Side-chain swaps in a minibinder against Cupin

The target is Cupin, with the sequence: MLYKRDENAGGYFEPAAGVGIKSMVYGEKTHMCEFKLRKGSRLPDHSHPHEQTGLVVSGRIIINIDGKDFDAGPGDAWCIAGGVTHRAEVIDDSIVVEVFSPRREDYISRMGPGPDIPERKATPQP

The starting minibinder is: QNQNVGPEGYTEEEMLLNMLQGLLREMERLKNSSDPADRRRYRESIEQYRDILRVLREYRRSQ

The two are predicted to dock like this:
């Protein structure tokens, strides 16, 4: 499976205002997603059984993993084991890539090929 | 095969409920603080709870 960003505009699932999640590619064991994050947004505390690794492509976030804050900018990365509680605060408009294992089926079922995938508030503002 | 109820049973509804539970814990932690930053975070958590609840209601309606 190959993914070209300029050929795959839109298709973001927005479970919280200013937090857009797009499936990029996935296979048998891993699932790569783009998170498009508006400055001032939050992803609240949550956990899931999937292990994840993340990388800030651009912007800046503070990610809290198991109660500890981690200030992350471009090139910074993390691993969150399955079941570990985490949250994020978006300091600047950000693009983050996260890989989950196994696949996040909850992301795929909403982001299928259907035409009604939410596509708002992902565009940077001047 | 493992009897793991984890990833293969983890639905969009479970994701949304998990986030709502996280917001309730945050609100409980902050509700008695007089610190101005905590008061803002408390109000923001209430607003985000409402937004995620709306998303959950839309998901359930589409079932």
């Amino acid at each position: 499976m190959l993914y070209k960003r300029d050929e795959n505009a839109g298709g973001y699932f927005e479970p919280a205002a200013g937090v857009g999640i797009k499936s990029m590619v996935y296979g048998e064991k891993t699932h790569m997603c783009e998170f498009k994050l508006r400055k001032g947004s939050r992803l609240p505390d949550h956990s899931h059984p999937h292990e994840q690794t993340g990388l800030v492509v651009s912007g800046r976030i503070i990610i809290n993993i198991d109660g500890k804050d981690f200030d992350a900018g471009p090139g910074d990365a993390w691993c969150i084991a399955g079941g570990v509680t985490h949250r994020a605060e978006v300091i600047d408009d950000s693009i983050v890539v996260e890989v989950f294992s196994p696949r996040r089926e909850d992301y795929i079922s909403r982001m299928g090929p259907g035409p009604d995938i939410p596509e708002r508030k992902a565009t940077p503002q001047p | 095969q493992n009897q793991n109820v984890g990833p293969e049973g983890y639905t969009e509804e479970e994701m949304l409920l998990n986030m709502l539970q996280g917001l309730l814990r945050e609100m409980e932690r902050l509700k008695n603080s007089s610190d101005p930053a905590d008061r803002r975070r408390y109000r923001e958590s209430i607003e985000q709870y409402r937004d995620i609840l709306r998303v959950l209601r839309e998901y359930r309606r589409s079932q």

None of the binders described here has been made or assayed, so all structures and effects on binding are predictions.

The first candidate carries the binder swaps P7E/Y10P. In the starting design, the initial reference, loop residue P7 rests on target P49, H50 and P102, while Y10 lies against target H48, P49, H50 and D106 and hydrogen-bonds to the S47 backbone. The candidate ranks lower. E7 makes no lasting contact and P10 reaches only target P49 and H50, suggesting a loosened loop.

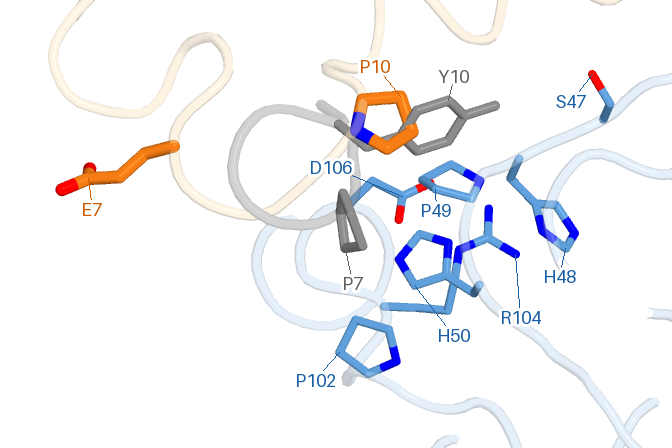
P7E/Y10P near target S47–H50, P102 and D106, with old side chains gray, new ones orange and target residues blue. Dashes in these pictures mark polar contacts in a single prediction; only those that persist from model to model count as bonds in the text.

M19F/S45E changes both binder helices. M19 contacts target P15, P44 and H46, and S45 hydrogen-bonds to target R42. Predicted affinity is far lower, and no reliable binding pose emerges. The rigid ring or the longer glutamate may fit poorly.

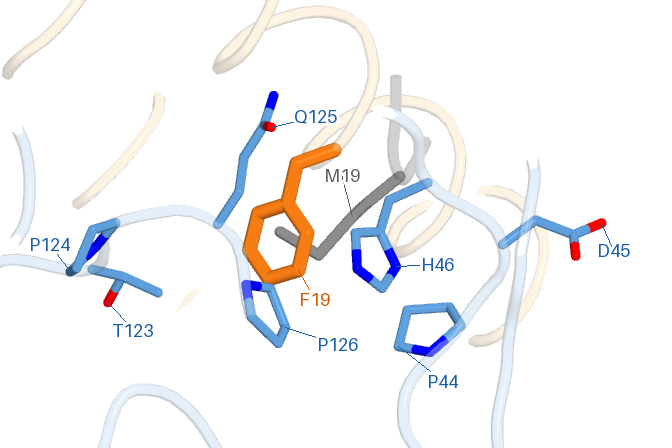
M19F beside target P44, D45 and H46.

G9E/L16Y replaces a loop glycine with no stable target contact and a first-helix leucine touching target P15. The pair is predicted to strengthen binding and becomes the reference. Y16 spans target F13 and P15 while E9 stays free, so the ring's wider coverage is the likelier cause, although neither swap is tested alone.

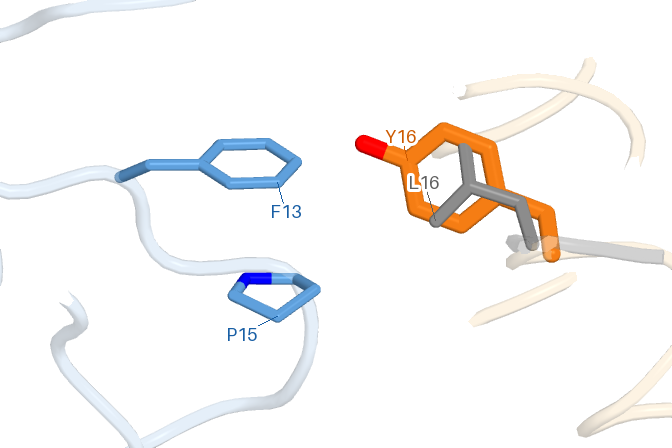
L16Y with target F13 and P15.

In E12T/Q48E, the original E12 touches target F13 and forms a salt bridge with R110, while Q48 contacts target P44 and hydrogen-bonds to the R42 backbone. The predicted effect is strongly negative. T12 hydrogen-bonds to target S109 and the D106 backbone and still touches R110, and E48 forms a salt bridge with target R42. These new bonds apparently fail to compensate for the lost interactions.

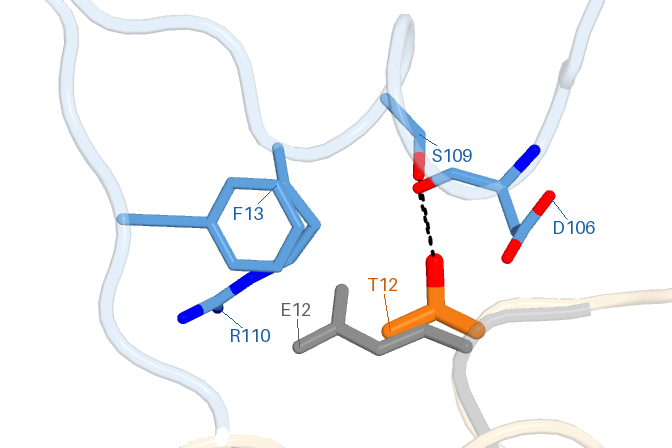
E12T among target F13, D106, S109 and R110.

Y10H/T11H replaces the tyrosine lying along target S47–H50 and a threonine that grazes target D106. This candidate is a much poorer predicted binder and cannot be placed with confidence. The smaller, more polar histidine may not reproduce the tyrosine's packing and hydrogen bond.

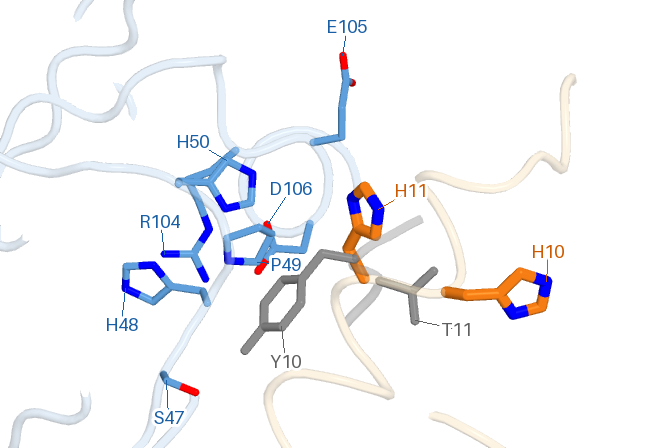
Y10H/T11H overlaid on the reference pose near target S47–H50 and D106.

E12K/E26R reverses two first-helix charges that form salt bridges with target R110 and R42, respectively. It ranks far lower, with no dependable pose. Repulsion from those arginines is a plausible cause.

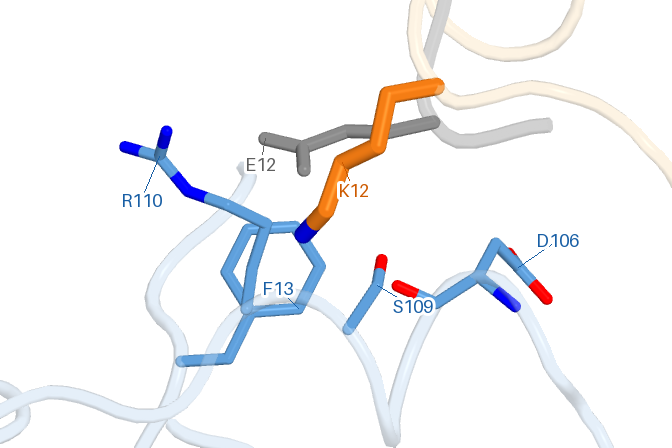
E12K overlaid on the reference pose near target F13 and R110.

Y16F/S62K removes the hydroxyl from the ring covering target F13 and P15 and changes a serine outside the interface. The swaps are predicted to weaken binding. F16 retains only target P15, K62 finds no partner, and binder E12 and M15 lose target F13 and P15, respectively. The hydroxyl may help seat this stretch of helix.

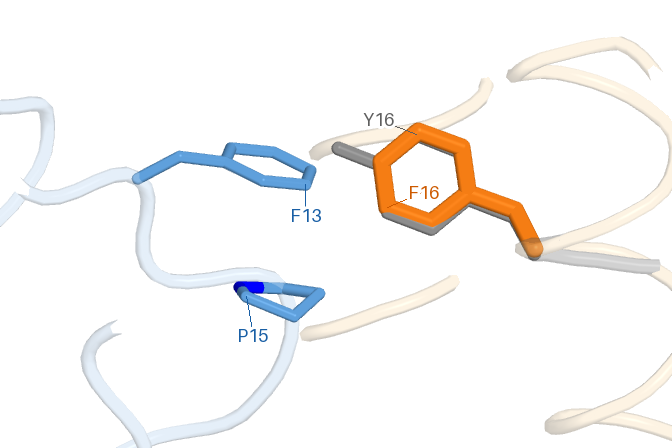
Y16F with target F13 and P15.

M15N/Q48Y alters a methionine nestled against target F13 and P15 and the glutamine bonded to the target R42 backbone. Predicted affinity is much lower, and the binding mode is uncertain. Asparagine probably covers the nonpolar patch poorly, and tyrosine may be too bulky for the glutamine's site.

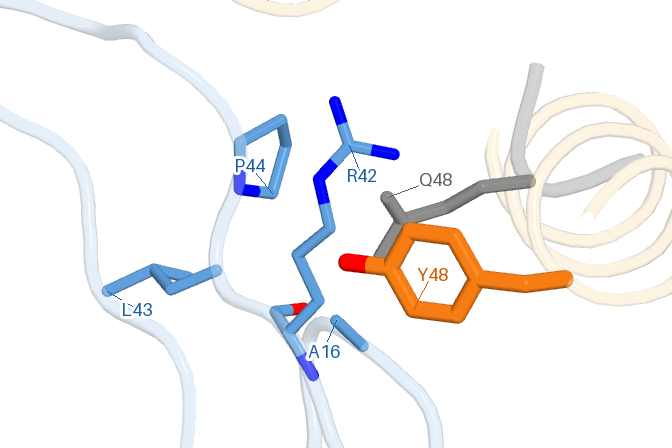
Q48Y overlaid on the reference pose near target A16 and R42–P44.

In E44H/S62E, the outgoing glutamate only brushes target R42, and the serine has no lasting contact. The ranking is essentially unchanged, and the reference is kept. The new residues are equally peripheral, which probably explains the tolerance.

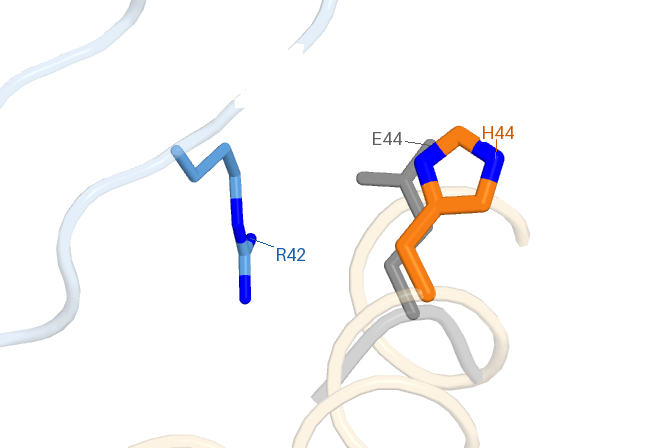
E44H beside target R42.

P7E/Y10K returns to the two loop residues that share target P49 and H50. The candidate ranks far lower and has no well-defined pose. Since P7E/Y10P keeps a pose, lysine may suit this surface even less than proline, though the two candidates derive from different references.

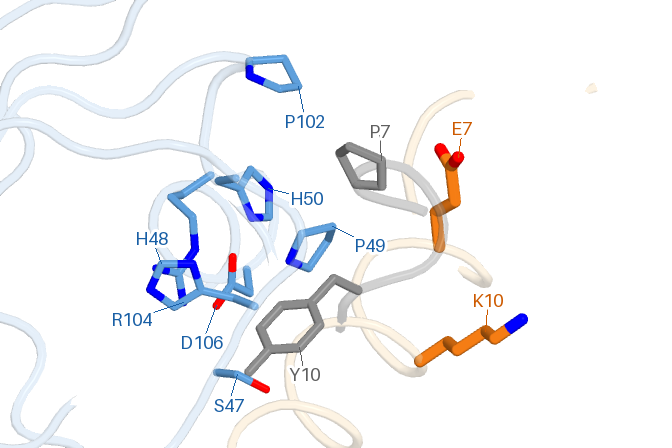
P7E/Y10K overlaid on the reference pose near target S47–H50 and P102.

G6P/R50Q changes a loop glycine that skims target P49 and a second-helix arginine with no stable target partner. The predicted effect is neutral, and neither swap is retained. P6 still only skims the target and Q50 stays clear, consistent with minor roles.

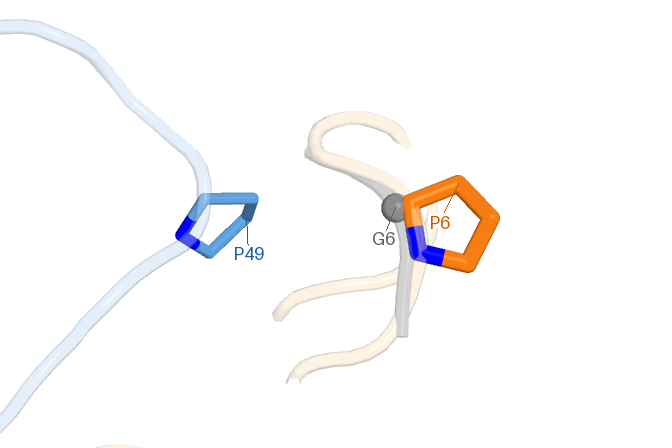
G6P beside target P49.

E44S/V55R lies in the second helix, where E44 lightly touches target R42 and V55 makes no persistent contact. The result is a better predicted binder and the new reference. S44 hydrogen-bonds to target R42, while R55 lies across target P15 and A16 and hydrogen-bonds to the E14 backbone. Arginine's reach appears to extend the interface, but either swap could supply the gain.

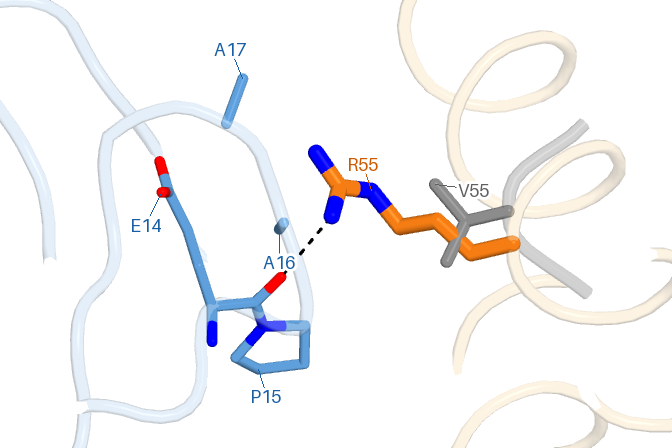
V55R along target E14–A17.

L23F/R41L replaces a leucine resting on target P44 and an arginine that pairs with target E89 close to the positive R42 and R87. Predicted affinity is lower. F23 keeps target P44 and L41 touches target R42, but the salt bridge disappears, binder Q48 loses its contacts and binder M19 shifts from target H46 to P15. These losses may outweigh any relief of repulsion.

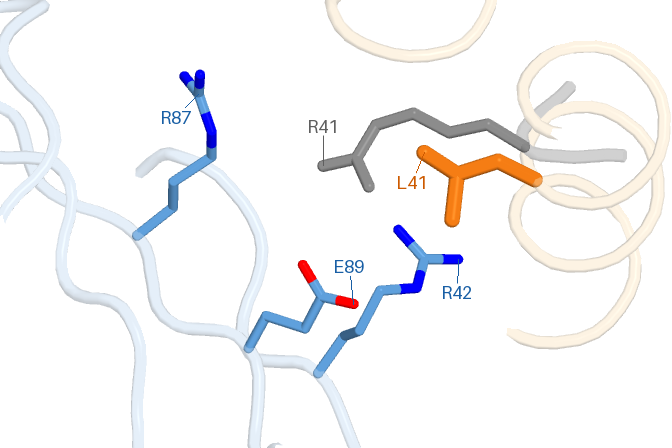
R41L among target R42, R87 and E89.

P7R/R41Y changes the same arginine and the proline seated on target P49, H50 and P102. The pair is predicted to weaken binding greatly. Y41 hydrogen-bonds to target R42 and E89, whereas R7 makes no stable contact. Lost proline packing, the missing salt bridge or both could be responsible.

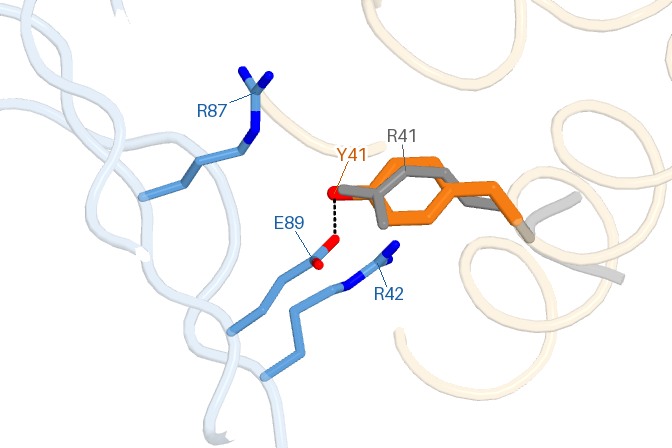
R41Y among target R42, R87 and E89.

Y10F/L23M makes conservative changes to the tyrosine bonded to the target S47 backbone and the leucine on target P44. It ranks much lower, and its placement is unreliable. The tyrosine hydroxyl may be important, although an effect of M23 cannot be excluded.

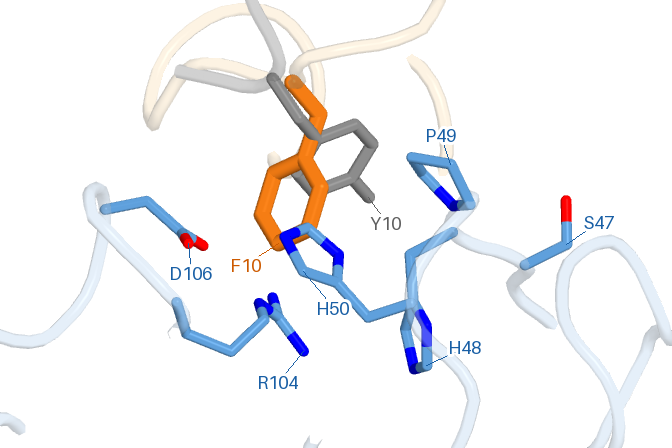
Y10F overlaid on the reference pose near target S47–H50 and D106.

Y10H/R55V alters that tyrosine again and removes the arginine spanning target E14–A16. The predicted effect is strongly negative, with no trustworthy pose. The result echoes Y10H/T11H, and losing the arginine's contacts may compound the cost.

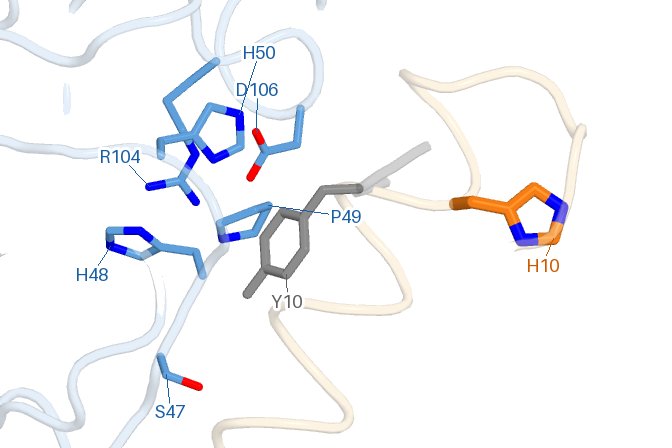
Y10H overlaid on the reference pose near target S47–H50 and D106.

In M15Y/N18K, the original M15 touches target F13 and P15, while N18 sits against target H46 and S47 and hydrogen-bonds to the latter's backbone. This is a far poorer predicted binder, without a clear binding mode. Two larger side chains may crowd the first helix away from the target.

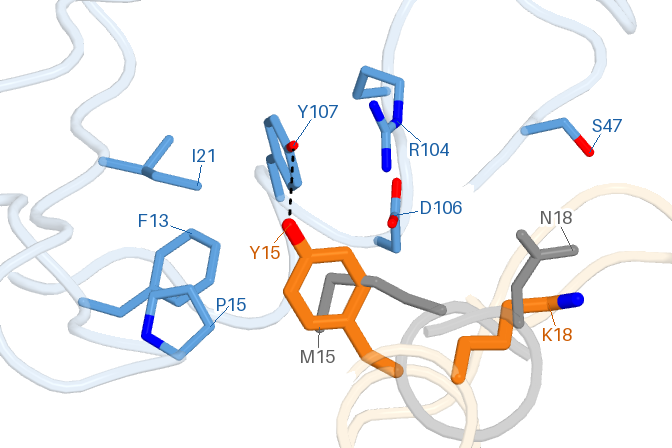
M15Y/N18K overlaid on the reference pose near target F13, P15, S47 and Y107.

N18S/D35S shortens the asparagine at target H46 and S47 and neutralizes a loop aspartate with no lasting target contact. Predicted affinity is higher, and both swaps are kept. S18 preserves the target H46 contact and S47 backbone bond, S35 stays free, and binder I52 regains contact with target A16. A smaller residue may let the helices settle better, though removing the charge could also contribute.

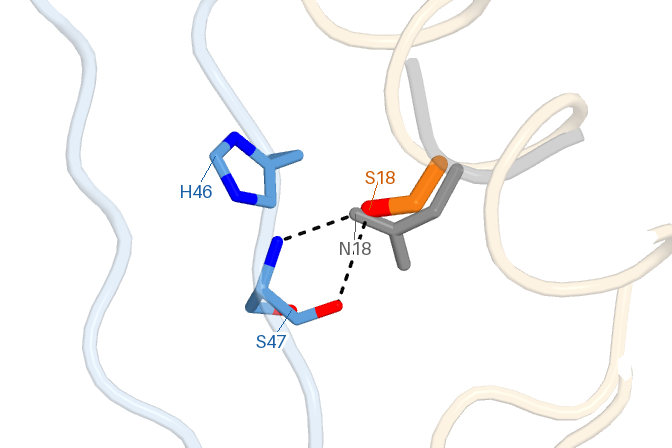
N18S with target H46 and S47.

The best design overall combines G9E/L16Y, E44S/V55R and N18S/D35S. It ranks far higher than the starting design and has a confidently predicted interface.

Its sequence is: QNQNVGPEEYTEEEMYLSMLQGLLREMERLKNSSSPADRRRYRSSIEQYRDILRRLREYRRSQ

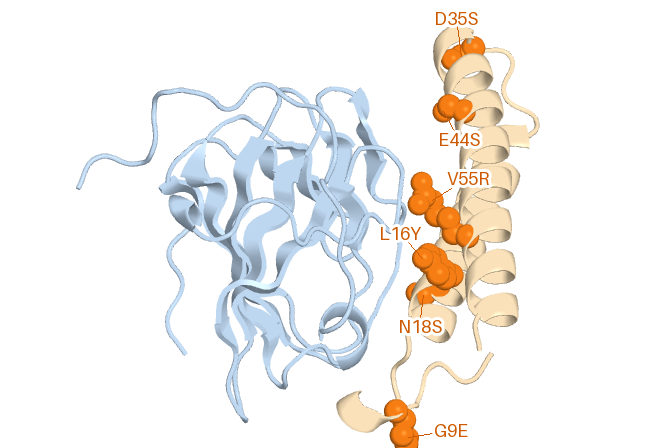
The final complex, with the target pale blue, the binder pale orange and side chains that differ from the start as orange spheres.

The predictions favor a binder loop with proline at position 7 and tyrosine at 10, covering target P49 and H50 and bonding to the S47 backbone. In the first helix, they favor glutamate at 12 opposite target R110, methionine at 15 on target F13 and P15, and tyrosine at 16 on target P15, although its F13 contact is absent from the final model. A small hydrogen-bonding residue appears to suit position 18, with aliphatic M19 and L23 over target P44. In the second helix, the favored design pairs R41 with target E89, offers hydrogen bonds from S45 and Q48 to target R42, and reaches target E14–A16 with I52 and a long arginine at 55.

The predictions disfavor replacing binder P7, Y10 or R41, placing positive charge at 12 and 26, or adding bulk at 15, 18, 19 and 48. Binder positions 6, 50 and 62 appear more tolerant. Because every candidate carries two swaps, each single-position preference remains an inference.